How can a nanobody grip a surface where hydrophobic side chains lie among charged ones? This site on the bacterial regulatory protein RecX mixes both across helices and loops, so a binder must bury the greasy parts without stranding polar groups.

Target sequence: MNKQTEYQNIFDKVIKFATLRPRSIKEIERYFNRKKTVKGVQKQLFNKLKSLGLVDDKEFARWWVDQRLTFRPKGERLLRNELRIKGISEDIISTVFEEKNVINEQKKIATNIMSKKVNQYNNLPMNKARKRAYSLLLRRGFDWDIAREVIDEFLDKK

Starting nanobody: EVQLVESGGGLVQPGGSLRLSCVGSGRGNSSSTLGWYRQAPGQEPEFLARIFDPGMTRYADSVKGRFTISRDLAKSTVYLQMDYLKPEDTAVYYCNAISGPKGTIAWGQGTQVTVSS

A model of the two together, with the target as the first chain:
């Protein structure tokens, strides 16, 4: 099978992959690896995807942050780690976090999570309620200082 | 199966503005992502902007801040608003659609934009 036939076979599939949702550069590279695409064909297809505007790590990160803040709220540390796993550079992560006010929204997001869990804490002693609340917020990726501040305000006010 | 018609090109003075339209029709039009490109004589086509479903946009660095892509789904139309035009923006402007499970690419015939005094 020559390069032209491999190019066309993979082209149709990778276009579909790239148009279903935004993709990071690392996601496209992983896709080519799963398809065992020859390096020369990978380079041609990647250049084609970039020329069509289908691959951009900054736009991927913007989309990812919007999705997570809207549908799966989580703390800044976990969100940053997810973007690193997707191959997004720290420079891009920092730029997008500033654009989206991720740090300034942390207290609001944590407070909203706590408000949805309030019934689970109503019958617990204060020390147990605080321990469970800390565990929840830390697992969701919030910094200690944010978690403490939210829990103090939420549980101390009753 | 997607058919595209560009319009809105013309002659404009430096610093002026134009709004290009790309009207799409045919099967697969509603599931496509649409992009704008331009080609100056003797050059390869240059990517300018693309709009995705559900409406995410991307721009080439060369036009970011001056060009804006938008979509009117009711009219099946994608627009390219071009501001602060320069002589180097002179080119034939094309739209394309990438649609369907096979990633079929359709191109329009192009519209001429000329920026000169």
């Amino acid at each position: 099978m020559n390069k032209q036939t491999e190019y066309q076979n993979i082209f149709d599939k990778v276009i579909k992959f790239a148009t279903l949702r935004p993709r990071s550069i690392k996601e496209i590279e992983r896709y080519f690896n799963r398809k065992k695409t020859v390096k020369g064909v990978q380079k041609q297809l990647f250049n084609k995807l970039k020329s069509l505007g289908l691959v951009d790590d900054k736009e991927f990160a913007r989309w990812w942050v919007d999705q997570r803040l809207t549908f799966r709220p989580k703390g800044e540390r976990l969100l940053r780690n997810e973007l690193r796993i997707k191959g997004i550079s720290e420079d891009i992560i920092s730029t997008v976090f500033e654009e989206k006010n991720v740090i300034n929204e942390q207290k609001k997001i944590a407070t909203n999570i706590m408000s949805k869990k309030v019934n689970q804490y109503n019958n617990l002693p204060m020390n147990k309620a605080r321990k469970r609340a800390y565990s929840l917020l830390l697992r969701r990726g919030f910094d200690w200082d944010i978690a403490r501040e939210v829990i103090d305000e939420f549980l101390d006010k009753k | 199966e997607v058919q595209l018609v560009e319009s809105g090109g013309g002659l404009v003075q430096p610093g002026g503005s134009l709004r290009l339209s790309c009207v799409g029709s045919g099967r697969g039009n509603s599931s496509s992502t649409l992009g704008w490109y331009r080609q100056a004589p003797g050059q390869e086509p240059e990517f300018l902007a693309r709009i995705f479903d559900p409406g995410m946009t991307r721009y080439a660095d060369s036009v970011k801040g001056r060009f804006t892509i938008s979509r009117d789904l009711a009219k099946s139309t994608v627009y390219l608003q071009m501001d602060y035009l320069k002589p180097e923006d002179t080119a034939v402007y094309y739209c394309n659609a990438i649609s369907g499970p096979k990633g079929t690419i359709a191109w329009g015939q192009g519209t001429q934009v000329t920026v000169s005094s």

Every structure and outcome here comes from a computational prediction of the interface, not a measurement. Numbering is sequential along each chain rather than by antibody convention. Substitutions are always in the binder, and the baseline is the best design so far.

## Mutant 1

The starting nanobody cannot be placed reliably on RecX, so what does Pro101Ile + Lys102Thr in CDR3 do?

The mutant is predicted to bind more tightly and becomes the baseline. Ile101 makes a backbone hydrogen bond to target Lys16, and Thr102 grazes target Asp12. Replacing proline may free the backbone to bond, though neither substitution is tested alone.

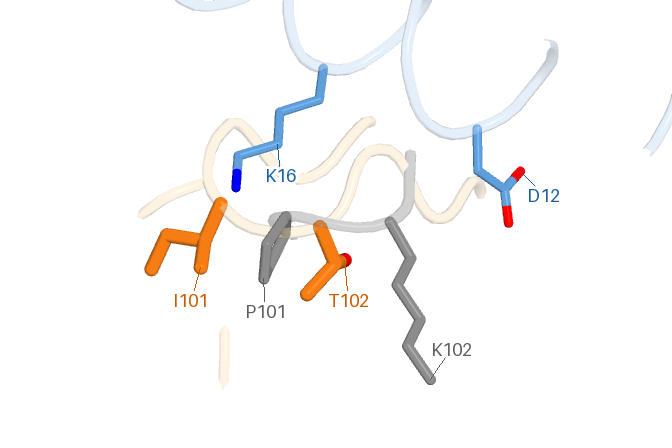
Pro101Ile + Lys102Thr, with old side chains gray, new ones orange, and target Asp12 and Lys16 blue. Dashes in these pictures mark polar contacts in a single prediction; the text goes by what most predictions agree on, which may be fewer bonds.

## Mutant 2

In CDR2, Arg58 meets target Gly53 and Glu59 and forms a salt bridge with Asp56, while CDR3's Gly100 brushes target Lys16 and Thr19. What follows from Arg58Thr + Gly100Ser?

Predicted binding tightens, and both substitutions stay. Thr58 retains only target Glu59, and Ser100 remains peripheral. Binder Phe52 gains target Thr19 and Arg21, suggesting a reseating that outweighs the lost salt bridge.

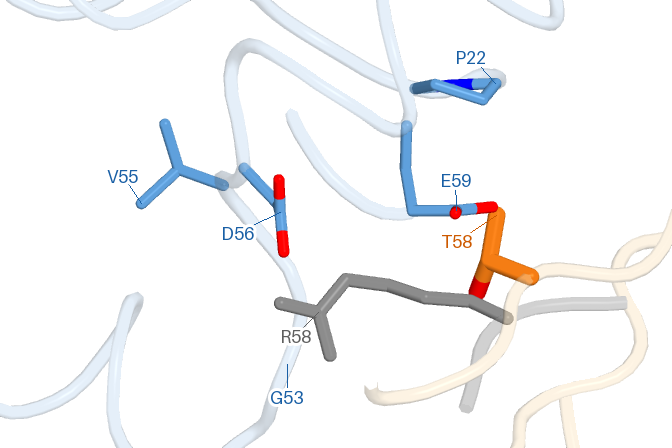
Arg58Thr with target Gly53, Asp56 and Glu59.

## Mutant 3

CDR2's Tyr59 makes a backbone hydrogen bond to target Glu59, and CDR3's Ile98 rests against target Thr19 and Leu52. How does Tyr59Phe + Ile98Phe fare?

It is predicted to bind more weakly, so the baseline stands. The backbone bond survives and Phe98 adds target Ile15 and Leu54, although binder Phe52 loses that leucine. The two rings may compete for space.

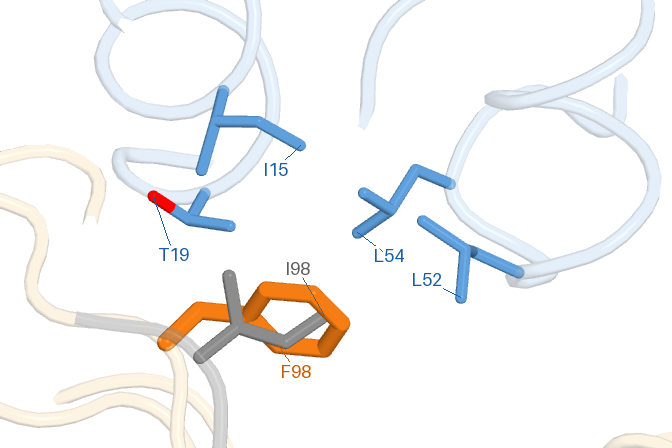
Ile98Phe with target Ile15, Thr19, Leu52 and Leu54.

## Mutant 4

CDR2's Arg50 hydrogen-bonds to the backbone of target Leu52 and contacts Leu54, while binder Thr102 skims target Asp12 and Lys16. What about Arg50Tyr + Thr102Tyr?

Far weaker binding is predicted, and the pair is dropped. No reliable placement remains. Losing arginine's hydrogen bond is a plausible cause, but bulk at 102 could also matter.

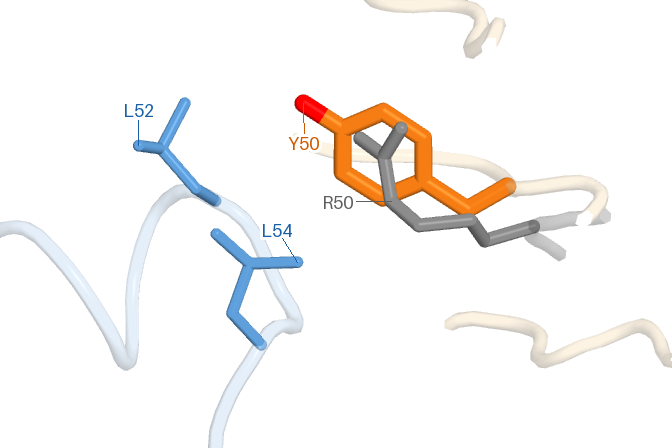
Arg50Tyr with target Leu52 and Leu54.

## Mutant 5

CDR2's Met56 lies against target Pro22 and Trp63, and CDR3's Gly103 just reaches target Phe11, Asp12, Ile15 and Lys16. What does Met56Ala + Gly103Ala change?

This mutant is predicted to bind more tightly and is carried forward. Ala56 keeps both partners, while Ala103 settles against target Asp12, Ile15 and Lys16. Its methyl group may fill a small gap beside the helix.

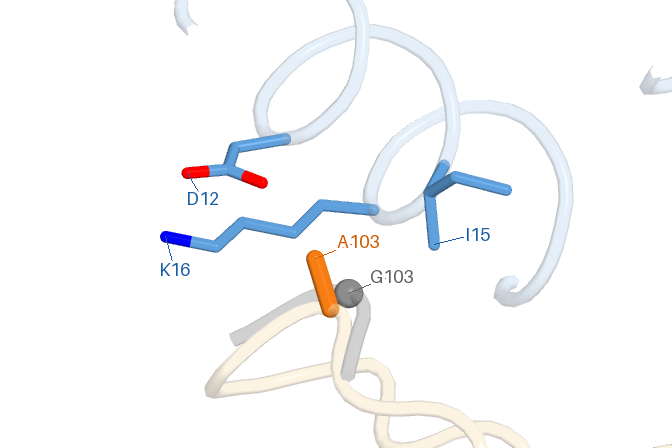
Gly103Ala with target Asp12, Ile15 and Lys16.

## Mutant 6

CDR2's Phe52 spans target Thr19, Arg21, Pro22 and Leu54, and binder Ala103 sits against that helix. How does Phe52Met + Ala103Asn compare?

It is predicted to bind far more weakly and is discarded. The complex has no dependable arrangement. Flexible methionine may replace a flat ring poorly, or asparagine may crowd the helix.

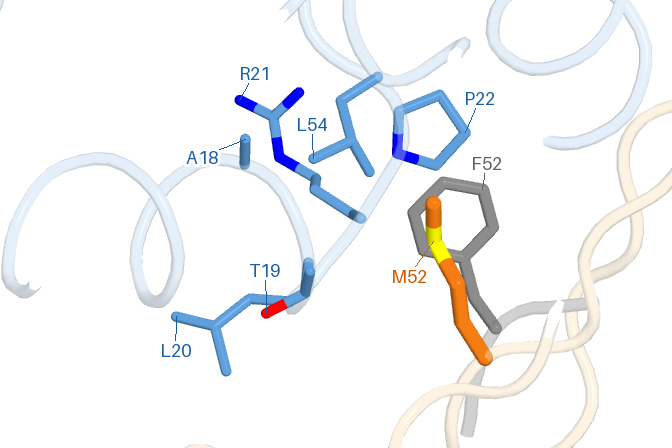
Phe52Met with target Thr19, Arg21, Pro22 and Leu54.

## Mutant 7

With Tyr59 bonded to target Glu59 and CDR3's Ile105 touching target Leu52, what comes of Tyr59Lys + Ile105Arg?

Predicted binding weakens, leaving the baseline unchanged. Lys59 keeps the backbone bond. Arg105 contacts target Phe11 but lies near target Lys48, where positive charges probably repel.

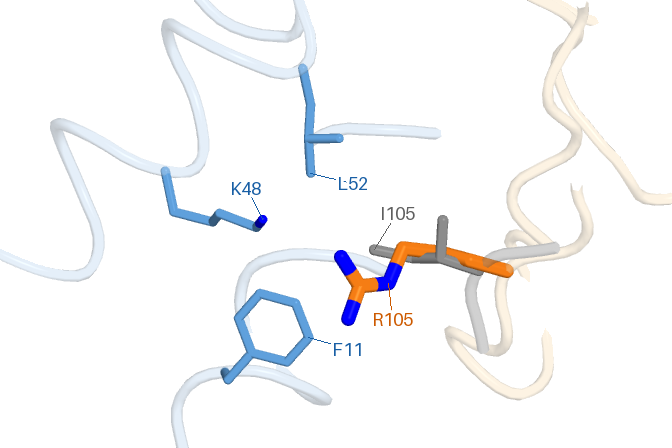
Ile105Arg with target Phe11, Lys48 and Leu52.

## Mutant 8

Ile98 contacts target Thr19 and Leu52, and binder Thr102 grazes target Lys16. What is the effect of Ile98Val + Thr102Asp?

The mutant is predicted to bind more weakly and is set aside. Val98 keeps both partners and adds target Ile15, Asp102 brushes target Asp12, and binder Ala103 loses target Lys16. Bringing two acids together may be the cost.

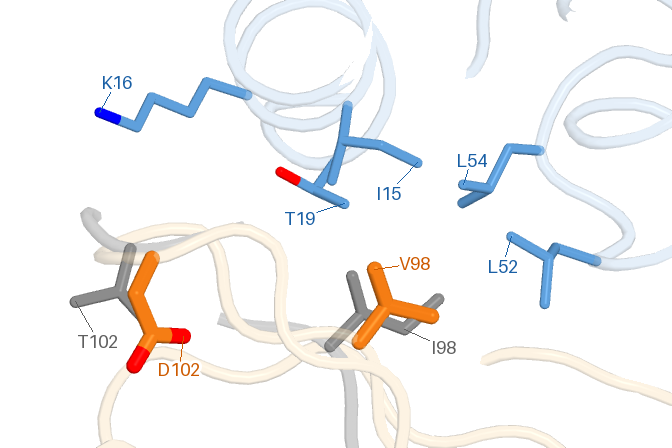
Ile98Val + Thr102Asp with target Ile15, Lys16, Thr19 and Leu52.

## Mutant 9

Phe52 bridges from target Thr19, Arg21 and Pro22 to Leu54, while binder Ile101 bonds to target Lys16. Where does Phe52Leu + Ile101Met lead?

Predicted binding is much weaker, and neither substitution stays. The new leucine misses target Leu54, and Met101 has no lasting contact. An aliphatic side chain may lack the ring's reach.

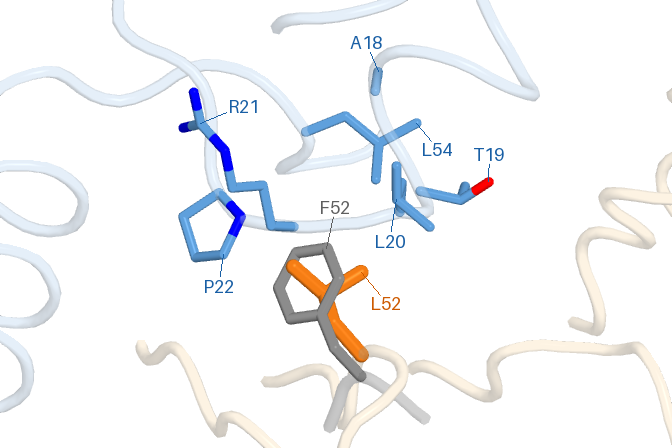
Phe52Leu with target Thr19, Arg21, Pro22 and Leu54.

## Mutant 10

In CDR2, Asp53 has no consistent partner and Pro54 only skims target Leu20. What happens with Asp53Val + Pro54Asn?

The pair is predicted to bind more tightly and joins the baseline. Val53 and Asn54 form backbone-to-backbone hydrogen bonds with target Thr19 and Leu20 respectively, and together cover Thr19 through Arg21. Binder Phe52 also gains target Leu20. Removing a charge and a proline likely lets the backbones pair.

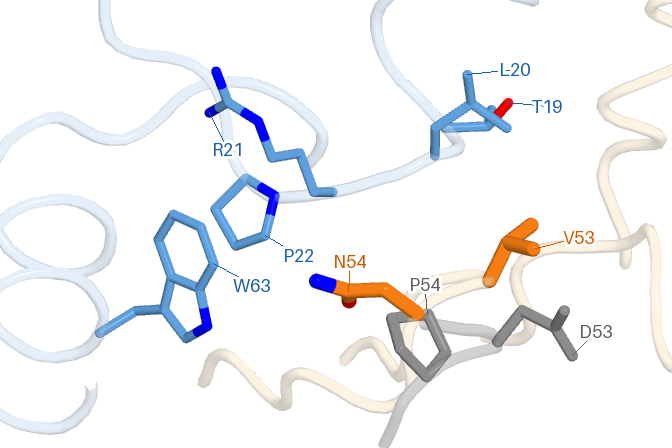
Asp53Val + Pro54Asn with target Thr19, Leu20 and Arg21.

## Mutant 11

Phe52 now covers target Thr19 through Pro22 plus Leu54, and binder Ala103 meets target Asp12, Ile15 and Lys16. How does Phe52Asn + Ala103Ser do?

It is predicted to bind far more weakly, so the baseline holds. Asn52 makes only glancing contacts, and Ser103 keeps just target Asp12. Both polar replacements appear to sacrifice nonpolar packing.

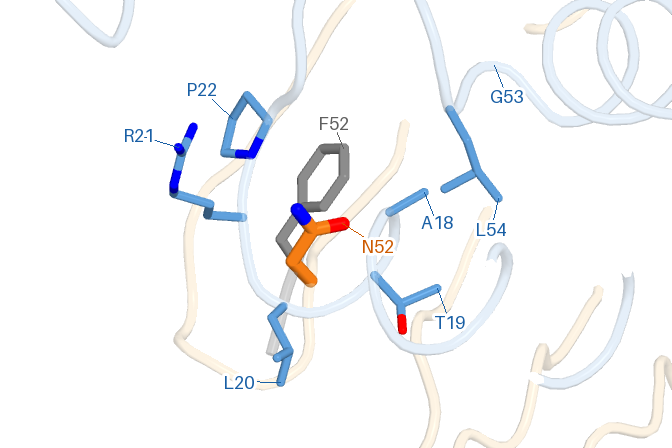
Phe52Asn with target Ala18 through Pro22 and Leu54.

## Mutant 12

Thr58 leans on target Glu59, and CDR3's Ser99 brushes target Ile15. What does Thr58Ser + Ser99Arg bring?

Predicted binding is essentially unchanged, and the baseline is retained. Ser58 keeps its partner, while Arg99 finds no stable one. Binder Ser100 gains a hydrogen bond to target Thr19, perhaps offsetting the one binder Ile101 loses.

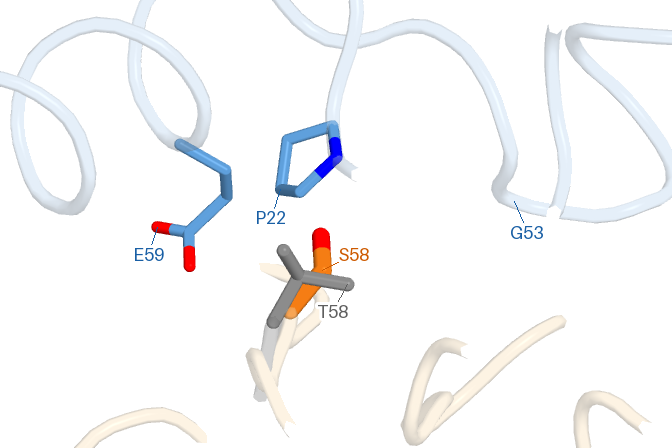
Thr58Ser with target Pro22, Gly53 and Glu59.

## Mutant 13

Phe52 covers the patch around target Arg21, while Ser100 lightly touches target Lys16, Thr19 and Leu20. What results from Phe52Val + Ser100Thr?

Much weaker binding is predicted, and both are dropped. Thr100 presses closer to target Thr19 and Leu20, but binder Val53 loses its packing there, and Val52 reaches only target Arg21. Valine is probably too small to replace the ring.

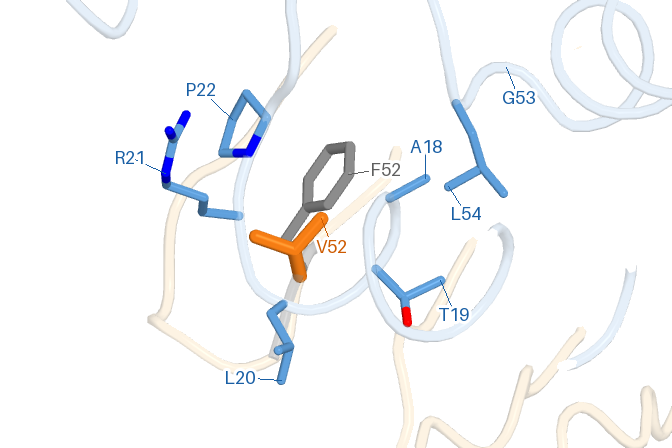
Phe52Val with target Thr19 through Pro22 and Leu54.

## Mutant 14

Ala56 touches target Pro22 and Trp63, and binder Ile98 touches target Thr19 and Leu52. How does Ala56His + Ile98Gly turn out?

This mutant is predicted to bind far more weakly and is not kept. His56 holds the same partners, but Gly98 scarcely reaches target Thr19, and binder Tyr59 loses its backbone bond. A cavity left by isoleucine may be responsible, though histidine's bulk could contribute.

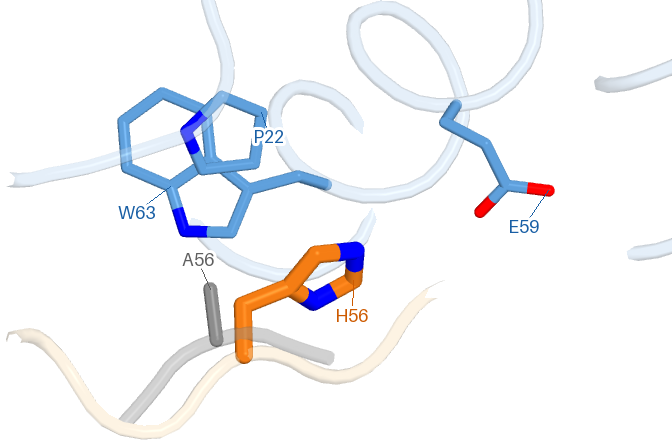
Ala56His with target Pro22, Glu59 and Trp63.

## Mutant 15

CDR1's Thr33 rests on target Thr19, and Tyr59 bonds to target Glu59. What does Thr33Glu + Tyr59Ala do?

Predicted binding weakens sharply, and the baseline stays. Glu33 still meets target Thr19, while Ala59 loses the bond and merely grazes target Arg62. Burying an acid may be costly, and since phenylalanine and lysine preserve the bond, position 59 may need a large side chain to brace its backbone.

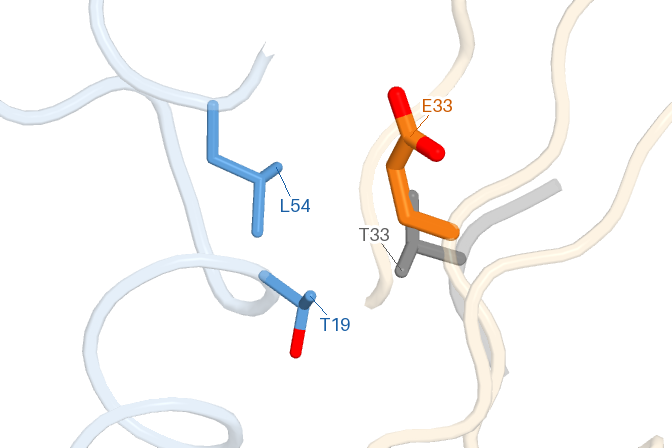
Thr33Glu with target Thr19 and Leu54.

## What RecX wants from a binder

Mutant 10 is the best overall, with a confidently modelled interface and far tighter predicted binding than the start. It carries Asp53Val + Pro54Asn + Met56Ala + Arg58Thr + Gly100Ser + Pro101Ile + Lys102Thr + Gly103Ala.

Final nanobody: EVQLVESGGGLVQPGGSLRLSCVGSGRGNSSSTLGWYRQAPGQEPEFLARIFVNGATTYADSVKGRFTISRDLAKSTVYLQMDYLKPEDTAVYYCNAISSITATIAWGQGTQVTVSS

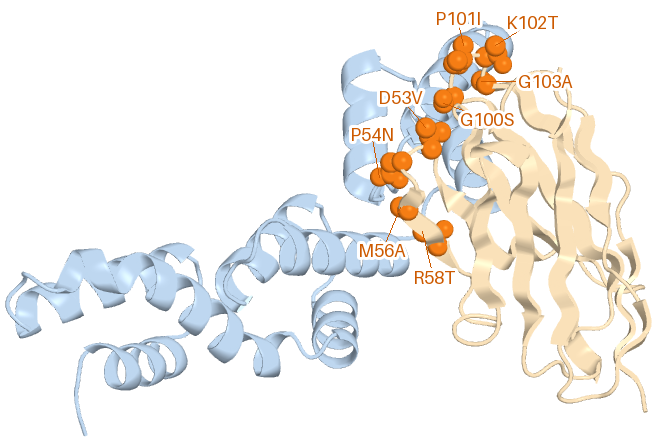
The final complex, with RecX pale blue, the binder pale orange and substituted side chains as orange spheres.

Because substitutions come in pairs, individual preferences are inferences. The predictions favor an interface centered on CDR2: an aromatic Phe52 spanning target Thr19 through Pro22 and Leu54, residues at 53 and 54 that permit backbone pairing, and Arg50 bonded to the target backbone. Small side chains suffice at 56 and 58, while tyrosine is preferred at 59. In the framework, Tyr37 adds hydrogen bonds, and Asp61 and Lys64 form salt bridges with target Arg62 and Glu59.

In CDR3, the predictions favor isoleucine at 98, 101 and 105 and a compact alanine at 103. They disfavor removing the ring at 52, resizing 98, putting an acid at 33, and placing like charges near target Asp12 or Lys48.